# Reshaping a nanobody against a head-to-tail stopper

The starting design is a nanobody that meets its target, the head-to-tail stopper from Brevibacterium, with all three CDR loops and part of its framework. Every structure and binding effect here is computed, however plausible, and none is measured.

Target sequence: MADELELFWVHKTTVRTYEGSGPFGETYAAPVDVPCFIDSTRKLVRDQTGREVVAEATIQGPVTHAAKFTPESLATINGAERTVLTVATHYSGSLGLPDHFEVTTT

Starting nanobody: QVQLQESGGGLVQAGGSLRLSCAASGNISSTDIMGWYRQAPGKEREFVAAIPGASNTPYADSVKGRFTISRDNAKNTVYLQMNSLKPEDTAVYYCASYKSAYWGQGTQVTVSS

This is the structural model for those sequences.
């Protein structure tokens, strides 16, 4: 049922999941590669504080990787680390459409 | 809530072409993944094509080389160009929004021999 979206994940992002503050500043998990589709269309989103900000990119991928993308996590796009702004997971339930995550970044 | 309206179906002779349109409304983003599915009488709904953006679009094997999915982000519309139609393509074609988990009402395509 989810196989039709596997052909979409033709890009890759390297994510370093935000783990909070430590003695030397912000702490991130070890990098993990995630298959995805990256779109650089700018759009207006609300960050976790409720402020409207411009997202420079959207990353979509298989729902099994969604938990790696918390707000403030770093996702690499074109060799540059970008900050995760929003995270959503889209489930179809009984409709049988494929599940996927959607993440916006700086 | 996304609302989807399919159009462009009809009766066509085998070997002919049709272009289906799916106009999306509501809070749909140009980055939302959209797809086409079809259901023939007495059969289960089957995947036809999907598009996350303007490229890298999967197709069902039965339609590859004959059908093309495309998107006009300015019009918030997804298209399905169907060429070299066969009687087995006869079905109700549904547009789907993967983010909203919603189907349109469908448009009937009938291909006569």
């Amino acid at each position: 049922m989810a196989d039709e979206l596997e052909l979409f994940w033709v890009h890759k992002t390297t994510v370093r999941t935000y783990e909070g503050s430590g003695p030397f500043g912000e702490t991130y998990a070890a990098p993990v590669d995630v298959p995805c589709f990256i779109d650089s269309t700018r759009k207006l989103v609300r960050d976790q504080t409720g402020r409207e900000v411009v997202a420079e990119a959207t990353i979509q991928g298989p729902v099994t990787h969604a938990a790696k993308f918390t707000p403030e996590s770093l996702a690499t796009i074109n060799g540059a680390e970008r900050t995760v702004l929003t995270v959503a997971t889209h489930y179809s339930g009984s409709l049988g459409l494929p599940d996927h995550f959607e993440v916006t970044t700086t | 809530q996304v609302q989807l309206q399919e159009s462009g179906g009809g009766l066509v002779q085998a070997g002919g072409s049709l272009r289906l349109s799916c106009a999306a409304s509501g809070n749909i983003s140009s980055t939302d993944i959209m797809g086409w599915y079809r259901q023939a009488p007495g059969k289960e709904r089957e995947f036809v094509a999907a598009i996350p953006g303007a490229s890298n679009t999967p197709y069902a094997d039965s339609v590859k080389g004959r059908f093309t999915i495309s998107r006009d982000n300015a019009k918030n519309t997804v298209y399905l160009q169907m060429n070299s139609l066969k009687p087995e393509d006869t079905a109700v074609y549904y547009c789907a929004s993967y983010k909203s988990a919603y189907w349109g009402q469908g448009t009937q395509v009938t291909v006569s021999s």

Numbering is sequential along each chain, not by an antibody scheme.

Binder Ile33, Ala50, Pro52 and Pro58 gather around the target's helical Phe8. Binder Ala96, Tyr98 and Trp103 cover the target's loop residue Leu97. Binder Thr31 and Lys99 lie against strands carrying target Asp39, Lys43, Gln60 and His90.

## Ala96Leu/Tyr98His

Does Ala96Leu/Tyr98His favour binding or disfavour it? The prediction strongly disfavours it.

Both original CDR3 residues touch target Leu97, and Tyr98 also meets target Leu5 and Pro98. The variant has no reliable pose. Leucine may crowd the site, or histidine may be too polar for it. The starting design stays.

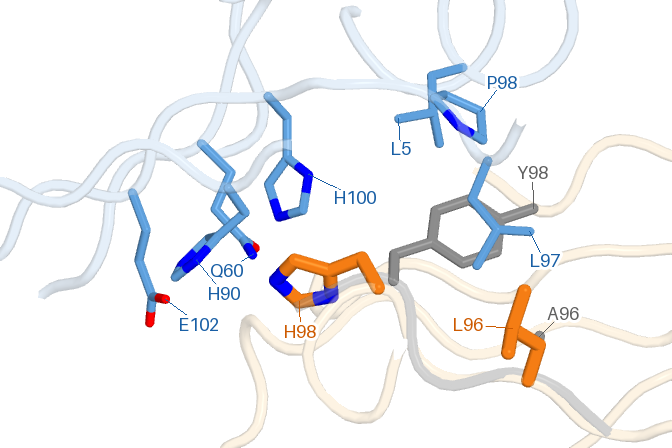
Ala96Leu/Tyr98His laid onto the earlier pose near target Leu5, Leu97 and Pro98, with old side chains gray, new ones orange and target residues blue. Only one of the repeated predictions is pictured each time, with dashes for its possible hydrogen bonds; a bond that most other predictions lack is treated as absent in the text.

## Lys99Asn

What happens to binding when the binder carries Lys99Asn? It is predicted to stay level.

Asparagine keeps lysine's contact with target His90 and adds a hydrogen bond to target His100. That brings no clear gain, so the replacement is set aside.

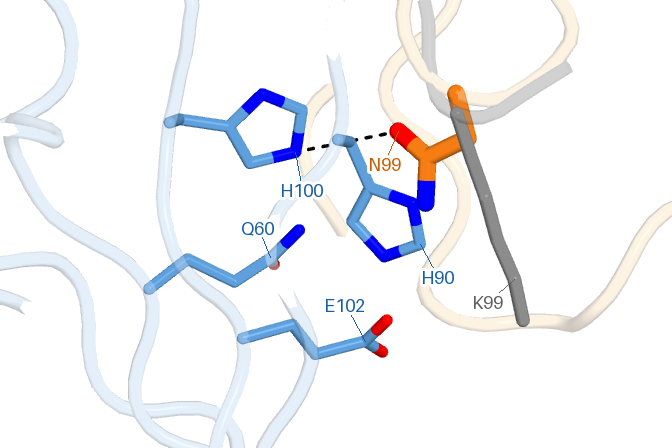
Lys99Asn beside target Gln60, His90, His100 and Glu102.

## Tyr98Phe

Does Tyr98Phe make this binder stickier? No, it is modelled as about equally sticky.

Either ring rests on target Leu5, Leu97 and Pro98, suggesting that the hydroxyl is dispensable on this nonpolar patch. Tyrosine stays.

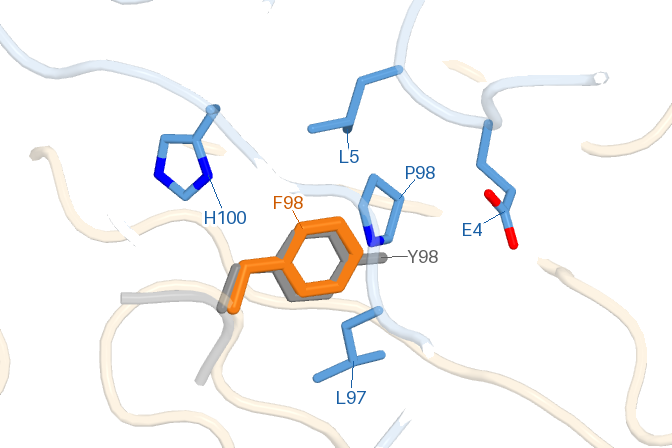
Tyr98Phe with target Leu5, Leu97 and Pro98.

## Pro52Leu

Would Pro52Leu be a step backward? No, it is a predicted step forward.

Like proline, leucine in CDR2 touches target Phe8 and Phe37, but its more adaptable hydrophobic side chain may fit them better. Nearby, binder Asn56 leaves target Val10 and hydrogen-bonds to the Phe8 backbone. This becomes the best design so far.

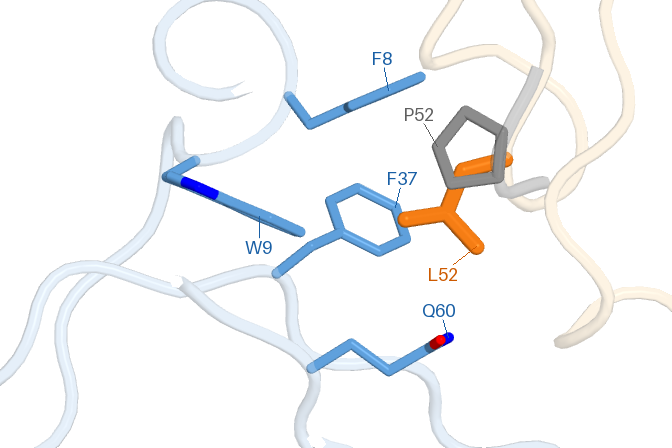
Pro52Leu beside target Phe8 and Phe37.

## Ile33Arg/Tyr102His

Up, down or flat: how does Ile33Arg/Tyr102His affect binding? Sharply down, by prediction.

Binder Ile33, in CDR1, sits against target Phe8 and His100, while binder Tyr102 only grazes target Leu95 and Leu97. No dependable pose emerges for the variant. Burying arginine's charge is a plausible cause, though untested alone. Neither replacement is kept.

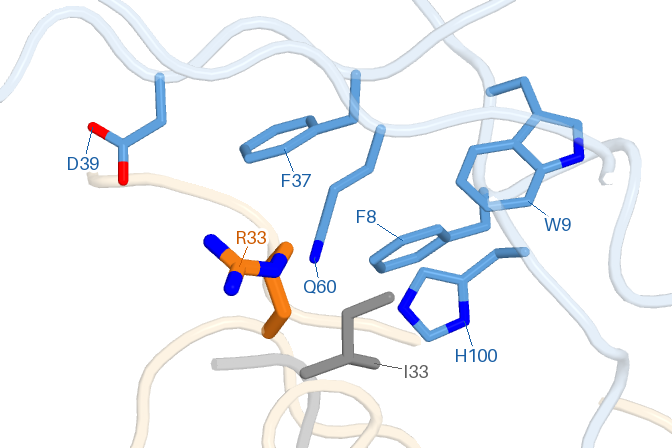
Ile33Arg near target Phe8, Gln60 and His100.

## Ile33Leu

Does Ile33Leu favour binding or disfavour it? Neither, the prediction suggests.

Leucine retains the contacts with target Phe8 and His100 and also reaches target Leu5. Either of these similar hydrophobic side chains seems to serve, and isoleucine stays.

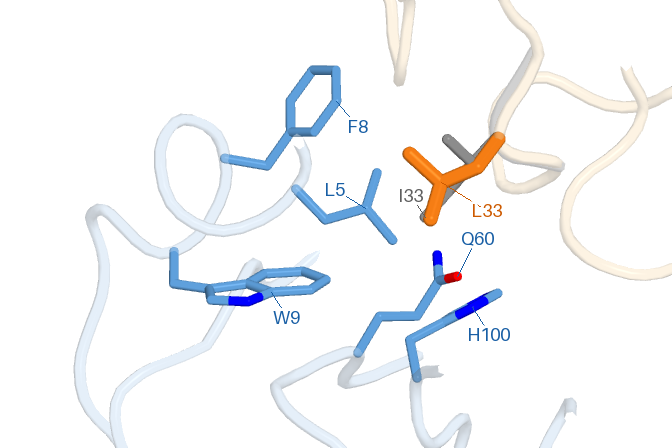
Ile33Leu among target Leu5, Phe8 and His100.

## Ser97Gly/Lys99Asn

What happens to binding with Ser97Gly/Lys99Asn? It is predicted to improve.

Binder position 99 trades a salt bridge with target Glu102 for hydrogen bonds to target Gln60, His100 and Glu102, still touching His90. Binder position 97 only brushes target Leu97 either way, and binder Ser30 gains a hydrogen bond to target Asp39.

Lys99Asn alone was neutral in the starting design, so glycine may help the loop place asparagine, but the credit cannot be divided. Both join Leu52 in the best design so far.

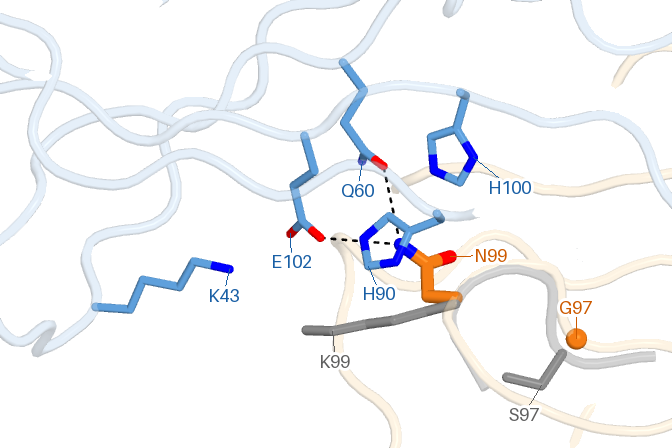
Ser97Gly/Lys99Asn with target Gln60, His90, His100 and Glu102.

## Ser30Asp/Leu52Ile

Does Ser30Asp/Leu52Ile make the binder stickier? No, less sticky in the model.

Binder Ser30 hydrogen-bonds to target Asp39 and Thr41, whereas aspartate sets a negative charge beside Asp39. Isoleucine keeps leucine's partners, target Phe8 and Phe37. Repulsion is the likelier culprit, although isoleucine's shape could contribute. The pair is dropped.

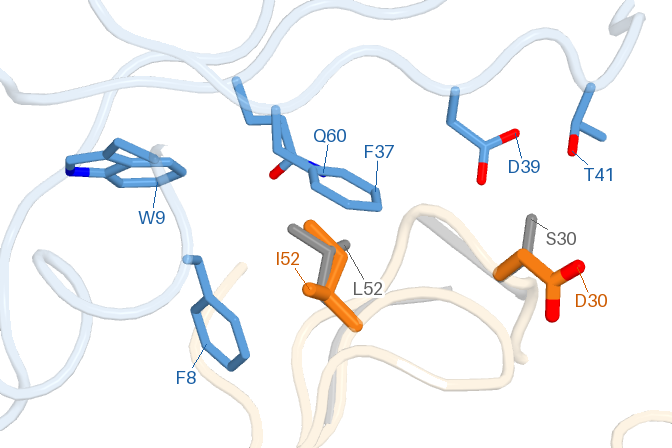
Ser30Asp/Leu52Ile near target Phe8, Phe37, Asp39 and Thr41.

## Leu52Val

Would Leu52Val be a step backward? No, the prediction is more like standing still.

Valine still reaches target Phe8 and Phe37, so a smaller aliphatic group seems adequate. Binder Ser30 loses both hydrogen bonds without an evident net cost. Leucine stays.

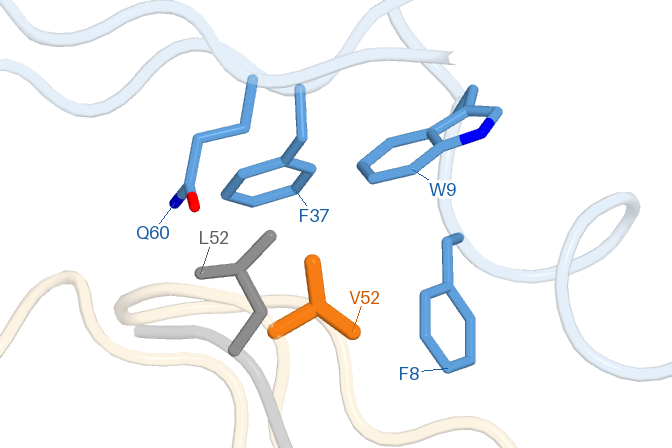
Leu52Val against target Phe8 and Phe37.

## Tyr98Glu/Tyr102Phe

Does predicted binding go up, down or stay flat with Tyr98Glu/Tyr102Phe? Far down.

The pose shifts. Binder position 98 leaves target Leu5, Leu97 and Pro98, and the glutamate hydrogen-bonds to target His90 instead. Binder position 102 skims target Leu95 with either ring. A charge is probably a poor substitute for an aromatic ring on that nonpolar patch, though the replacements are not separated. Both are discarded.

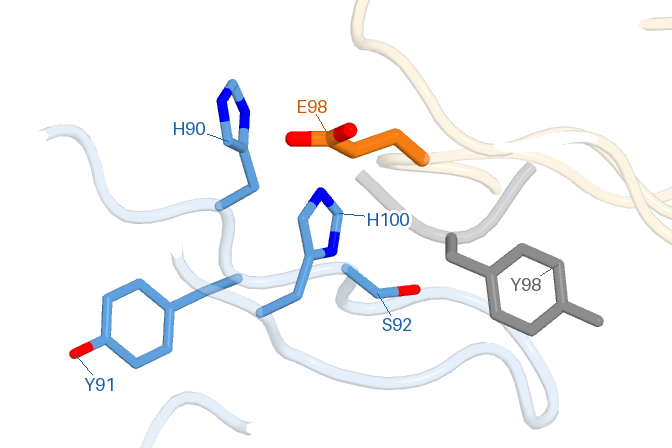
Tyr98Glu near target His90, Tyr91, Ser92 and His100, with the old binder laid onto the new pose.

## Ser30Tyr/Gly53Ser

Does Ser30Tyr/Gly53Ser favour binding or disfavour it? It heavily disfavours computed binding.

Tyrosine lies against target Thr41 and Lys43, giving up serine's hydrogen bonds. Binder position 53, previously without a steady partner, just reaches target Phe37. Binder Thr31 loses target Asp39, and binder Asn99 its bond to target Gln60. Added bulk at either position may unsettle these neighbours. Neither is retained.

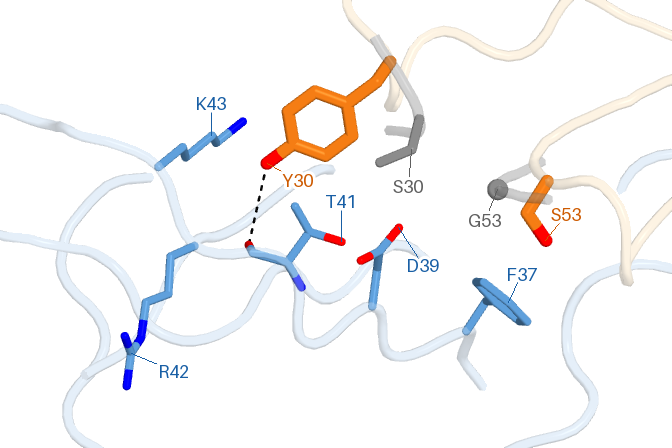
Ser30Tyr/Gly53Ser near target Phe37, Asp39, Thr41 and Lys43.

## Leu52Tyr/Ser100Gly

What happens to binding with Leu52Tyr/Ser100Gly? It is expected to deteriorate greatly.

Binder Leu52 nestles against target Phe8 and Phe37, while binder Ser100 hardly meets target His90. The variant's placement is too uncertain to read contacts from. Tyrosine may be too large, or glycine may loosen CDR3. The pair is left behind.

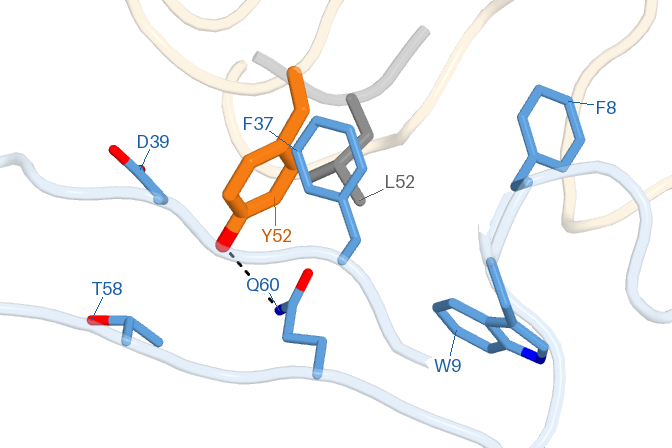
Leu52Tyr near target Phe8, Phe37 and Gln60.

## Ser30Gly/Asn56Lys

Is the binder stickier with Ser30Gly/Asn56Lys? No, about equally sticky by prediction.

Glycine forfeits serine's bonds to target Asp39 and Thr41. Lysine only grazes target Leu7 and Phe8, where asparagine touched Phe8 and Phe37 and bonded to the Phe8 backbone. The contacts do not explain the level result, which suggests these hydrogen bonds add little. Neither replacement is adopted.

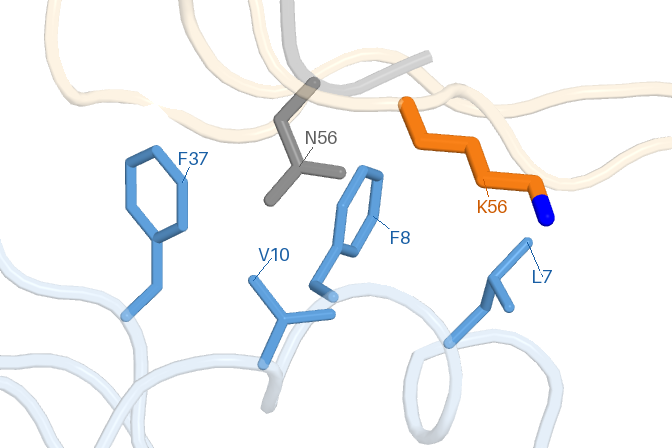
Asn56Lys beside target Leu7, Phe8 and Phe37.

## Gly53Tyr/Gly97Leu

Would Gly53Tyr/Gly97Leu be a step backward? Yes, modelled binding worsens.

Tyrosine makes new contacts with target Phe37 and Asp39, but binder Ser30 and Thr31 both lose Asp39. The binder's new Leu97, like glycine, scarcely touches the target's Leu97. The ring may displace CDR1, or the loops may need glycine's backbone freedom. Both glycines stay.

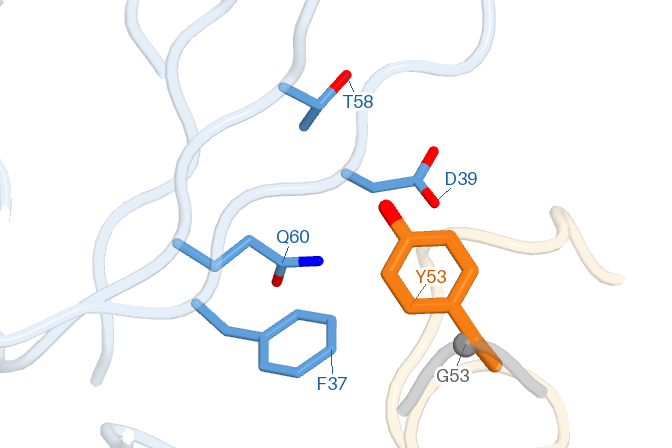
Gly53Tyr near target Phe37, Asp39 and Gln60.

## Leu52Trp/Asn56Phe

Up, down or flat for Leu52Trp/Asn56Phe? Predicted binding goes steeply down.

Both rings keep target Phe8 and Phe37. Tryptophan adds target Gln60, while phenylalanine adds target Leu7 and Val10 but loses asparagine's hydrogen bond. Binder Ser30 and Thr31 again lose target Asp39. The two large rings may overfill the space despite touching more of the target. Neither is carried forward.

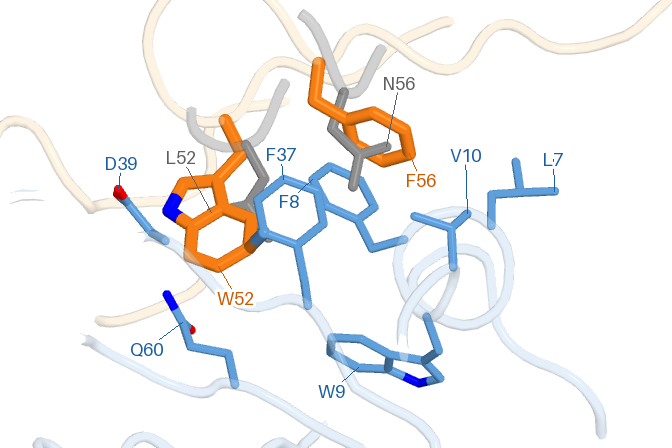
Leu52Trp/Asn56Phe among target Leu7, Phe8, Val10, Phe37 and Gln60.

## Asn56Leu/Tyr98Phe

Does Asn56Leu/Tyr98Phe favour binding or disfavour it? The prediction favours it.

Leucine gives up the backbone hydrogen bond, keeps target Phe8 and Phe37, and adds target Val10. Phenylalanine retains target Leu5, Leu97 and Pro98. Tyr98Phe alone was neutral in the starting design, which points toward leucine's hydrophobic fit without proving it. Both are kept.

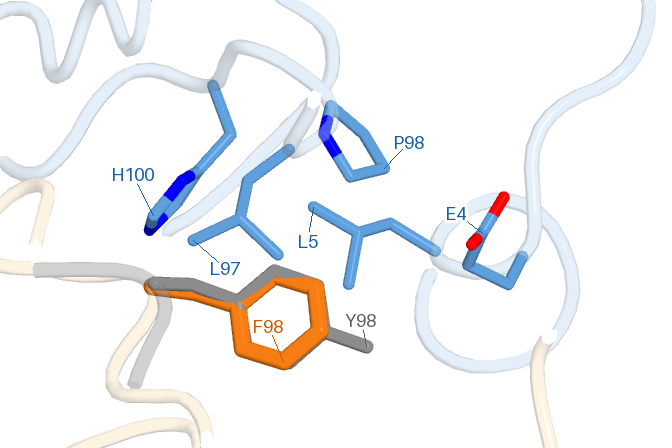
Tyr98Phe against target Leu5, Leu97 and Pro98.

## The resulting design

The best design overall carries Pro52Leu/Asn56Leu/Ser97Gly/Tyr98Phe/Lys99Asn. Its modelled interface is confident, and it is predicted to bind far better than the start.

Final nanobody: QVQLQESGGGLVQAGGSLRLSCAASGNISSTDIMGWYRQAPGKEREFVAAILGASLTPYADSVKGRFTISRDNAKNTVYLQMNSLKPEDTAVYYCAGFNSAYWGQGTQVTVSS

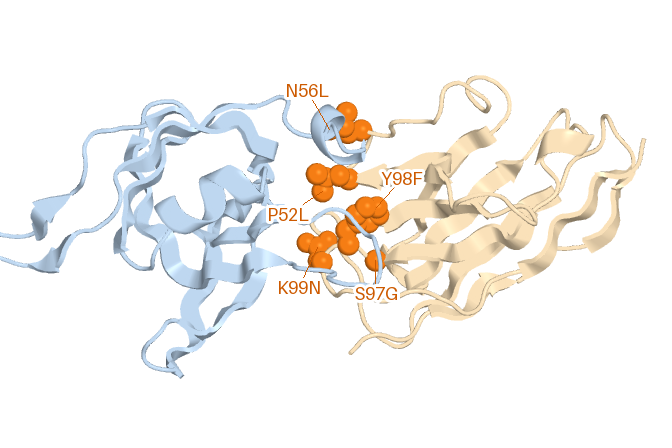
The whole final complex, target pale blue and binder pale orange, with side chains that differ from the start as orange spheres.

## What this target wants from a binder

Around target Phe8 and Phe37, the predictions favour moderately sized aliphatic side chains: isoleucine or leucine at binder position 33, leucine or valine at 52, and probably leucine at 56. Over target Leu5, Leu97 and Pro98, they favour phenylalanine or tyrosine at binder position 98, with binder Ala96 and Trp103 also covering Leu97.

On the polar strands, they favour binder Asn99, paired with Gly97, bonding to target Gln60, His100 and Glu102. Binder Thr31 bonds to target Lys43 and Gln60, and framework Tyr37 to target Glu4, though neither was varied. Small, uncharged residues appear to suit binder positions 30 and 53.

The predictions discourage charge at binder positions 33 and 98, an acid beside target Asp39, and large rings at binder positions 30, 52 and 53. These cautions all come from paired replacements, so each remains an inference.